The target was a DUF192 domain-containing protein.

Target sequence: MRKFFLPMPVLLLVMALWTGDAVAQGAASFERSGLIIETAQGQQHRFDVEMAVTPAQQAQGLMFRQQMAPEAGMLFLYDRPQGVAMWMKNTLIPLDMFFIDAKGRITGIEERTVPFSTQTIESPGLASAVLELNAGTAERLGIRVGDRLVHPAFR

Starting nanobody (VHH), numbered sequentially along the chain: EVQLLESGGGEVQPGGSLRLSCAASGFTFSNYDMSWYRQAPGKQREWVSTINPFGMTGYAESVKGRFTISRDNAKNTLYLQMSSLRAEDTAVYYCAKDNSLGTRTGKPKLSWGQGTLVTVKP

All structures and effects on binding described here were computed, and none was measured.

## Round 1: Asp33His/Asn99Phe

Asp33His/Asn99Phe was predicted to destabilize the complex severely, so the starting design remained the baseline. In the binder's CDR1, Asp33 had formed a salt bridge with target Lys89 and a hydrogen bond to target Asn90, while CDR3 Asn99 had no consistent partner. The variant could not be placed reliably on the target. Replacing a small acid with a ring beside a lysine was a plausible cause, although the substitutions were not separated.

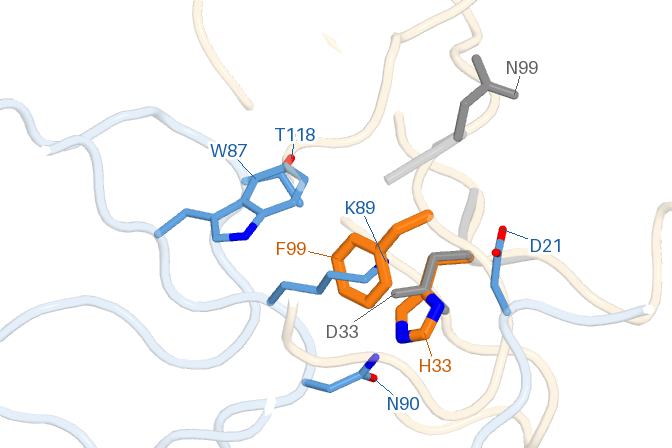
Asp33His/Asn99Phe overlaid on the earlier pose near target Trp87, Lys89 and Asn90, with old side chains gray, new ones orange and target residues blue. Only one of the repeated predictions is pictured each time, with dashes for its possible hydrogen bonds; the text follows the consensus of the predictions, so the two can differ.

## Round 2: Phe54Arg/Thr105Val

Phe54Arg/Thr105Val gave a predicted gain and became the baseline. In CDR2, Arg54 rested against target Phe64, which the phenylalanine had only grazed. In CDR3, Val105 kept threonine's contacts with target Phe76 and Met86 and added Gln58. Exchanging a hydroxyl for a methyl may have suited this largely nonpolar patch, but this round alone could not assign the credit. Binder Trp47 lost its hydrogen bond to target Thr118.

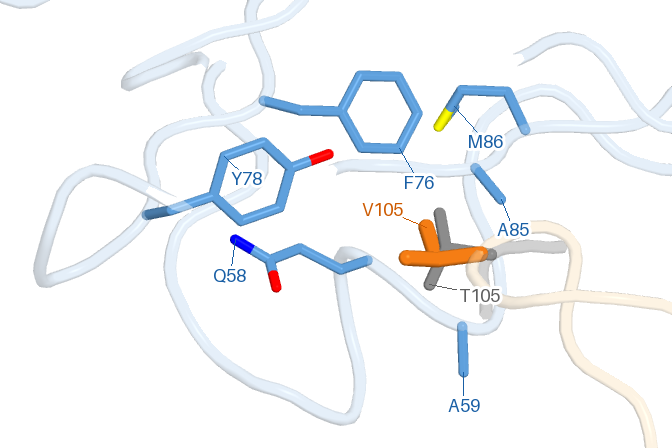
Thr105Val among target Gln58, Phe76, Tyr78 and Met86.

## Round 3: Leu110Phe

Leu110Phe was predicted to stabilize the complex and was carried forward. The CDR3 leucine had made no lasting contact, whereas phenylalanine lay against target Thr118. The binder's framework Trp47 also gained contact with target Gln119. The larger, flat ring probably reached surface that leucine could not cover.

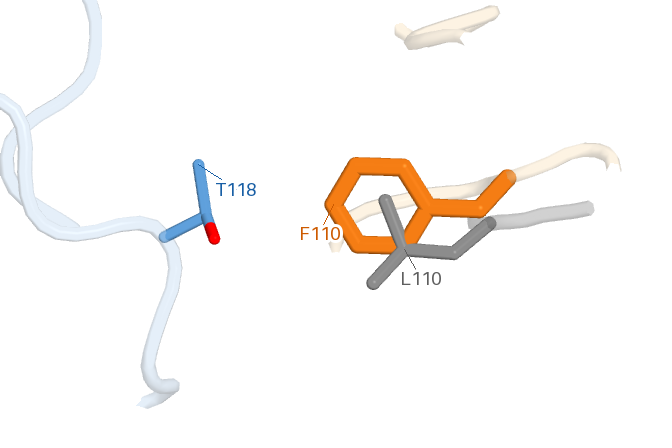
Leu110Phe beside target Thr118.

## Round 4: Asn99Asp/Lys107Arg

Predicted stability was essentially unchanged by Asn99Asp/Lys107Arg, and the baseline stood. Binder position 99 still had no regular partner. Arg107 preserved lysine's salt bridge with target Glu122 and added contact with target Ala85, while binder Tyr37 settled against target Thr118. Either positive side chain appeared to serve, with no evident benefit from the added packing.

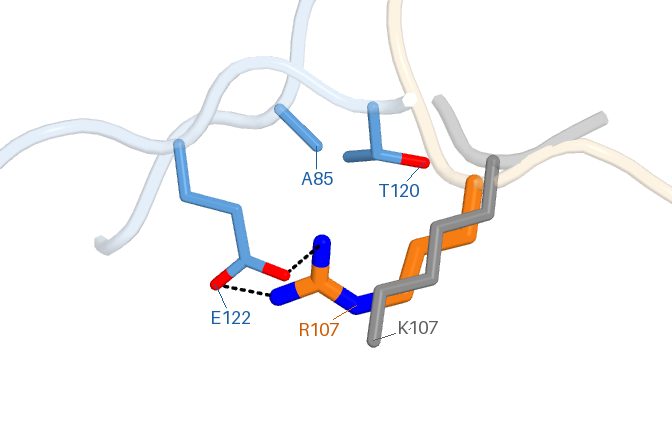
Lys107Arg near target Ala85, Thr120 and Glu122.

## Round 5: Thr50Val/Arg54Tyr

Thr50Val/Arg54Tyr brought a predicted loss and was dropped. In CDR2, Thr50 had only brushed target Phe116 and Thr118. Valine made fuller contact with that phenylalanine, and Tyr54 met target Phe64 as arginine had.

The binder's CDR3 gained packing at Pro108 and Phe110, but its Thr103 lost contact with target Ala59, and its Arg104 lost contact with target Met63 and a backbone hydrogen bond with target Trp87. This rearrangement may have been costly, and either substitution could have caused it.

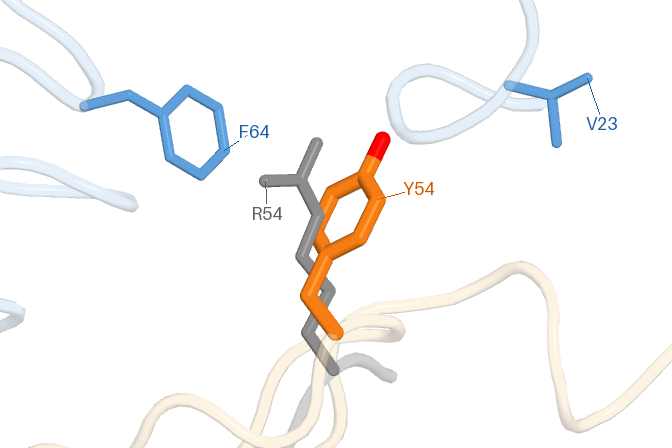
Arg54Tyr beside target Val23 and Phe64.

## Round 6: Thr50Ala

A large predicted loss followed Thr50Ala, which was not kept. Alanine retained a faint contact with target Phe116 and gave up an equally faint one with target Thr118. So small a difference did not explain the result. Threonine may have supported the binder's own local structure.

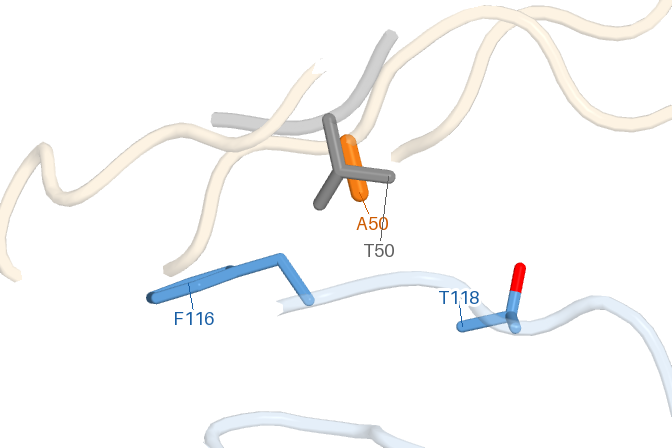
Thr50Ala opposite target Phe116 and Thr118.

## Round 7: Arg54Phe/Gly102Asp

Arg54Phe/Gly102Asp was predicted to be roughly neutral and was not adopted. Phe54 maintained contact with target Phe64. In CDR3, Gly102 had skimmed target Ala59, Met63 and Lys89, and aspartate now formed a salt bridge with that lysine. Binder Arg104 gained contact with target Met86 but lost some with target Trp87, and binder Trp47 lost packing against target Gln119. Those losses, or the cost of removing water from a carboxylate, may have offset the new charge pair.

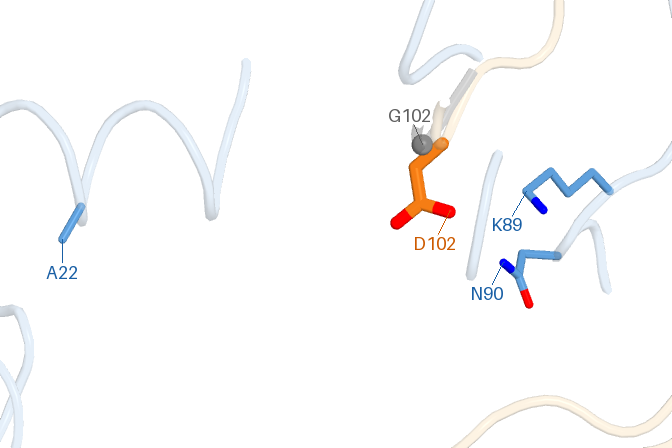
Gly102Asp near target Ala22, Lys89 and Asn90.

## Round 8: Arg54Phe

On its own, Arg54Phe made no appreciable predicted difference, so arginine stayed. The restored ring touched target Phe64 more lightly, and binder Trp47 lost packing against target Gln119. This tolerance suggested that Thr105Val had supplied the predicted gain in round 2.

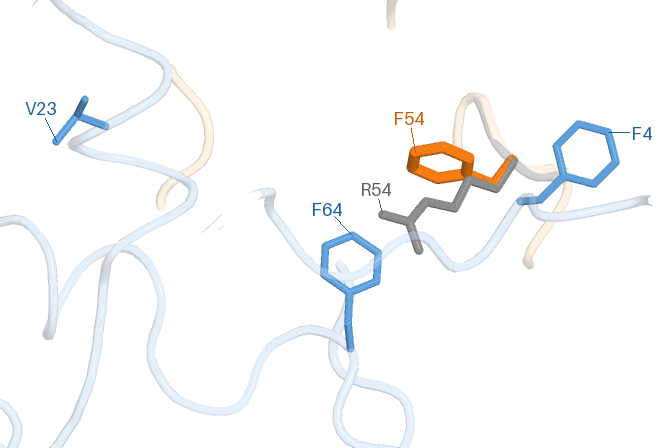
Arg54Phe with target Phe4, Val23 and Phe64.

## Round 9: Thr50Gln

Thr50Gln was predicted to destabilize the complex, and the baseline was retained. Glutamine pressed against target Phe116 and Thr118, both of which threonine had scarcely reached. More contact was therefore no guarantee of improvement. A longer, flexible side chain may have fitted less well than compact threonine, particularly as its amide found no hydrogen bond to the target.

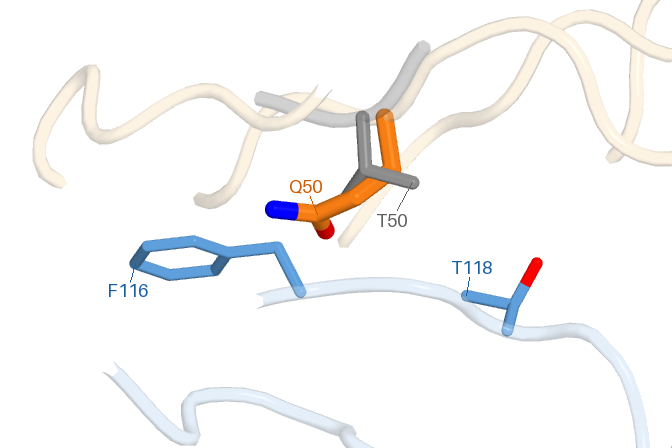
Thr50Gln beside target Phe116 and Thr118.

## Round 10: Tyr32Lys/Arg104Ser

Tyr32Lys/Arg104Ser left predicted stability about level and was not carried forward. Neither residue at binder position 32 engaged the target consistently. Arg104 had formed backbone hydrogen bonds with target Ala59 and Trp87, lain against Met63 and Trp87, and paired with Glu132. Serine instead bonded to the backbone of target Gln58 and touched target Met86.

Binder Asp33 also lost its salt bridge, and binder Val105 lost part of its packing. New contacts from binder Pro108 to target Thr120 and from binder Phe110 to target Trp87 may have compensated, but the contacts did not readily explain the neutral result.

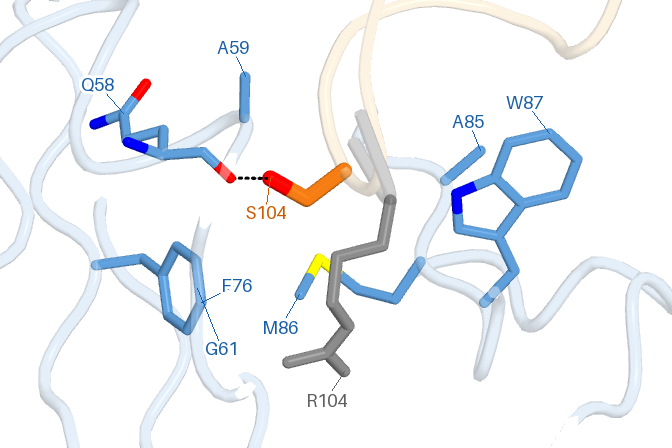
Arg104Ser among target Gln58, Ala59, Met86 and Trp87.

## Round 11: Asp33Phe

Asp33Phe produced a large predicted loss and was rejected. Phenylalanine could reproduce neither the salt bridge to target Lys89 nor the hydrogen bond to target Asn90, and no dependable binding arrangement emerged. This echoed round 1, now with position 33 isolated. Because round 10 had lost the salt bridge without a net penalty, ring bulk probably mattered alongside charge.

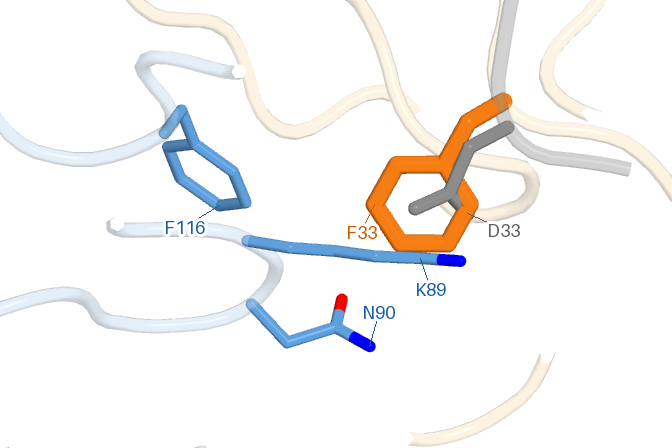
Asp33Phe near target Lys89, Asn90 and Phe116.

## Round 12: Pro53Ile/Gly102Phe

Pro53Ile/Gly102Phe was predicted to stabilize the complex, and both substitutions entered the baseline. Where glycine had made only glancing contact, Phe102 lay against target Gln25, Gln60 and Met63. Binder position 53 had no persistent partner before or after. Binder Asp33 lost its hydrogen bond to target Asn90, and binder Arg104 lost some contact with target Trp87.

The ring may have helped by covering surface that neither glycine nor aspartate could fill. An effect of replacing proline on the shape of CDR2 could not be excluded.

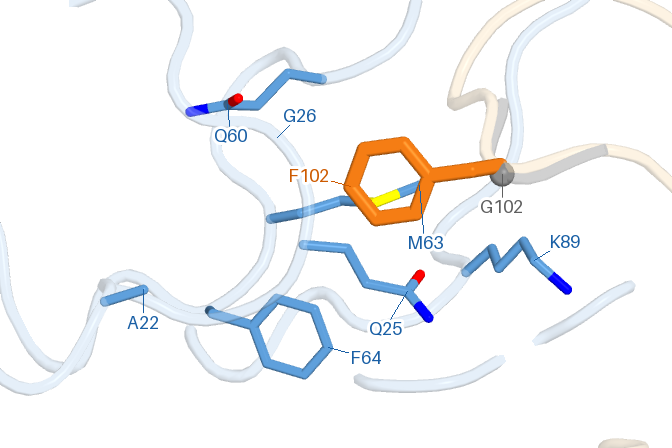
Gly102Phe among target Gln25, Gln60, Met63 and Lys89.

## Round 13: Ser100Arg

Ser100Arg resulted in a predicted loss, so serine was retained. Both side chains contacted target Trp87, and binder Asp98 now touched that ring too. The contacts offered no clear explanation, though a long, charged side chain may have been harder to accommodate at this point in CDR3.

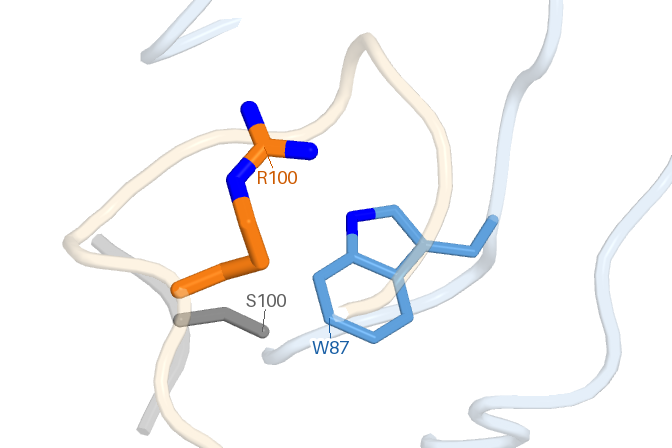
Ser100Arg beside target Trp87.

## Round 14: Thr50Tyr/Arg104Leu

With Thr50Tyr/Arg104Leu came a predicted loss, and neither substitution was kept. Tyr50 reached much farther than threonine, contacting target Lys89, Asn90, Phe116 and Thr118 and hydrogen bonding to the asparagine. Leu104 touched target Ala59 but lacked arginine's hydrogen bonds and its salt bridge to target Glu132.

The binder shifted, gaining contacts through its Ser35 and Pro108 while losing others through Phe102 and Thr103. Crowding at position 50, lost polar contacts at 104, or both could have been responsible.

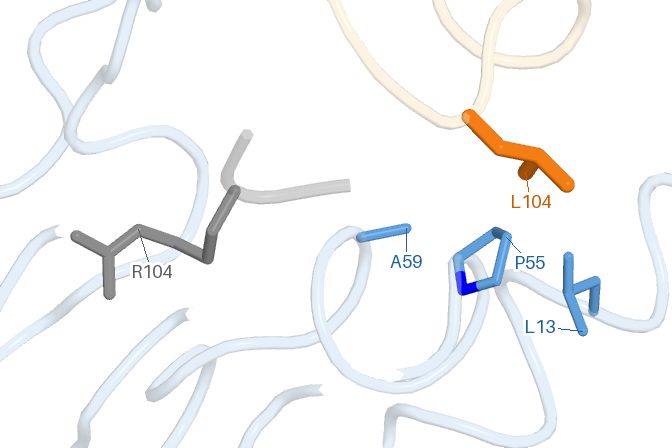
Arg104Leu near target Leu13, Pro55 and Ala59, with the old binder overlaid on the new pose.

## Round 15: Met56Glu

Met56Glu was predicted to destabilize the complex and was set aside. The CDR2 methionine had spanned target Phe64 and Phe116, whereas glutamate reached only the latter. A flexible, nonpolar chain probably suited these aromatic rings better than a carboxylate with no positive partner.

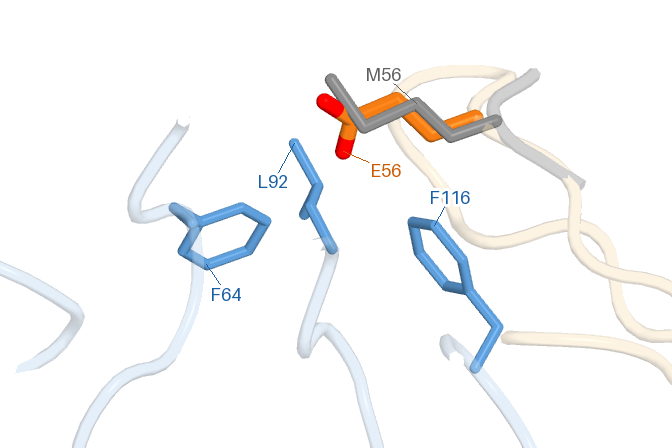
Met56Glu among target Phe64, Leu92 and Phe116.

## Round 16: Arg54Phe/Thr103Arg

The outcome of Arg54Phe/Thr103Arg was a predicted loss, leaving the baseline in place. Phe54 rested on target Phe64, which arginine only grazed in this baseline. Arg103 kept threonine's contact with target Ala59 and its backbone hydrogen bond to target Trp87, so the contacts did not account for the loss. Round 8 made Thr103Arg the likelier cause, although Arg54Phe had been tested there before neighboring binder residue 53 changed.

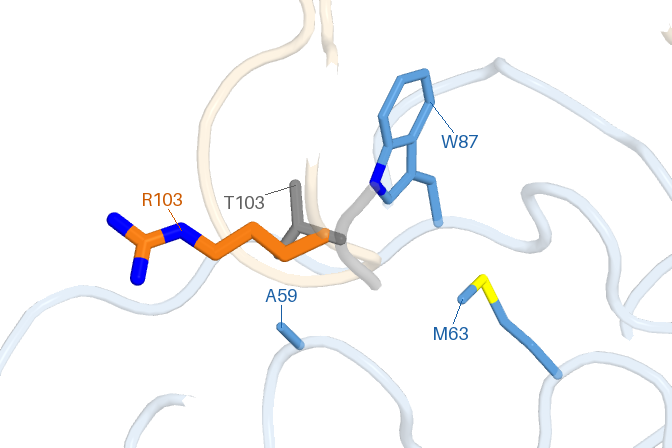
Thr103Arg near target Ala59, Met63 and Trp87.

## Round 17: Gly58Ile/Leu101Lys

Gly58Ile/Leu101Lys was predicted to destabilize the complex strongly and was discarded. Binder Gly58 had lightly touched target Pro115 and Phe116, while isoleucine engaged target Phe64, Leu92 and Phe116. Binder position 101 stayed in marginal contact with target Lys89, now with a like charge.

Binder Tyr37 exchanged its hydrogen bonds to target Thr118 for bonding to the backbone of target Phe116, and binder Asp33 lost its salt bridge. Added bulk may have displaced the framework, but charge repulsion could also have contributed.

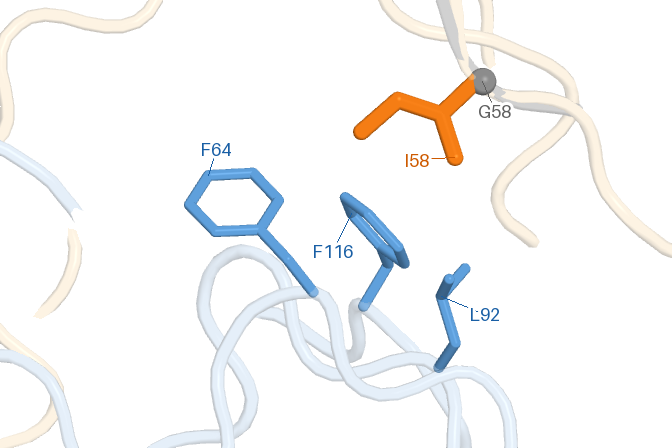
Gly58Ile near target Phe64, Leu92 and Phe116, with the old binder overlaid on the new pose.

## Round 18: Thr103Val/Lys107Glu

Thr103Val/Lys107Glu gave a predicted loss and was not adopted. Val103 kept the backbone hydrogen bond to target Trp87 but lost contact with target Ala59. Glu107 put a negative charge beside target Glu122, where lysine had formed a salt bridge. Binder Phe102 and Val105 also lost contact with target Met63 and Gln58, respectively. Repulsion was a reasonable explanation, consistent with the tolerance for arginine in round 4, but it was not tested alone.

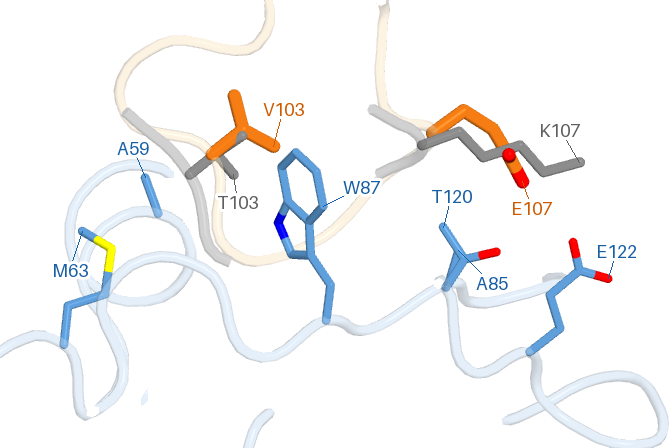
Thr103Val/Lys107Glu with target Ala59, Met63, Trp87 and Glu122.

## The resulting design

The best design was the round 12 baseline, carrying Pro53Ile/Phe54Arg/Gly102Phe/Thr105Val/Leu110Phe. It showed a large predicted gain over the start, with a confidently modelled interface.

Final sequence: EVQLLESGGGEVQPGGSLRLSCAASGFTFSNYDMSWYRQAPGKQREWVSTINIRGMTGYAESVKGRFTISRDNAKNTLYLQMSSLRAEDTAVYYCAKDNSLFTRVGKPKFSWGQGTLVTVKP

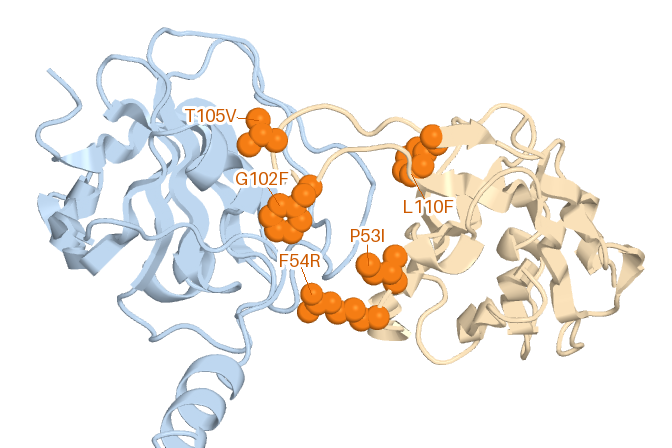
The whole final complex, with the target pale blue, the binder pale orange and the side chains that differ from the start as orange spheres.

## What the predictions favored

The binder's CDR3 carried much of the modelled interface. The backbone of its Thr103, Arg104 and Gly106 bonded to a surface formed by target Ala59, Ala85 and Trp87. Its framework Tyr37 and Trp47 held the target loop around Thr118, and its Asn52 bonded to target Asn90.

Around this core, the predictions favored nonpolar side chains on the binder: phenylalanine at 110, methionine at 56 and, on less direct evidence, valine at 105 and phenylalanine at 102, the latter tested only with Ile53. They also favored a small acid at binder position 33, which shared target Lys89 with binder Asp98, and probably a positive residue at 107 facing target Glu122. Binder position 54 accepted arginine or phenylalanine. Binder Arg104 paired with target Glu132, yet a variant with serine there fared about as well.

The predictions argued against rings at binder position 33, acids at 56 and probably 107, arginine at 100 and probably 103, and the Gly58Ile/Leu101Lys pair. They also favored keeping binder Thr50: despite its slight contact with the target, every variant that replaced it gave a predicted loss, even when the new side chain touched more of the target.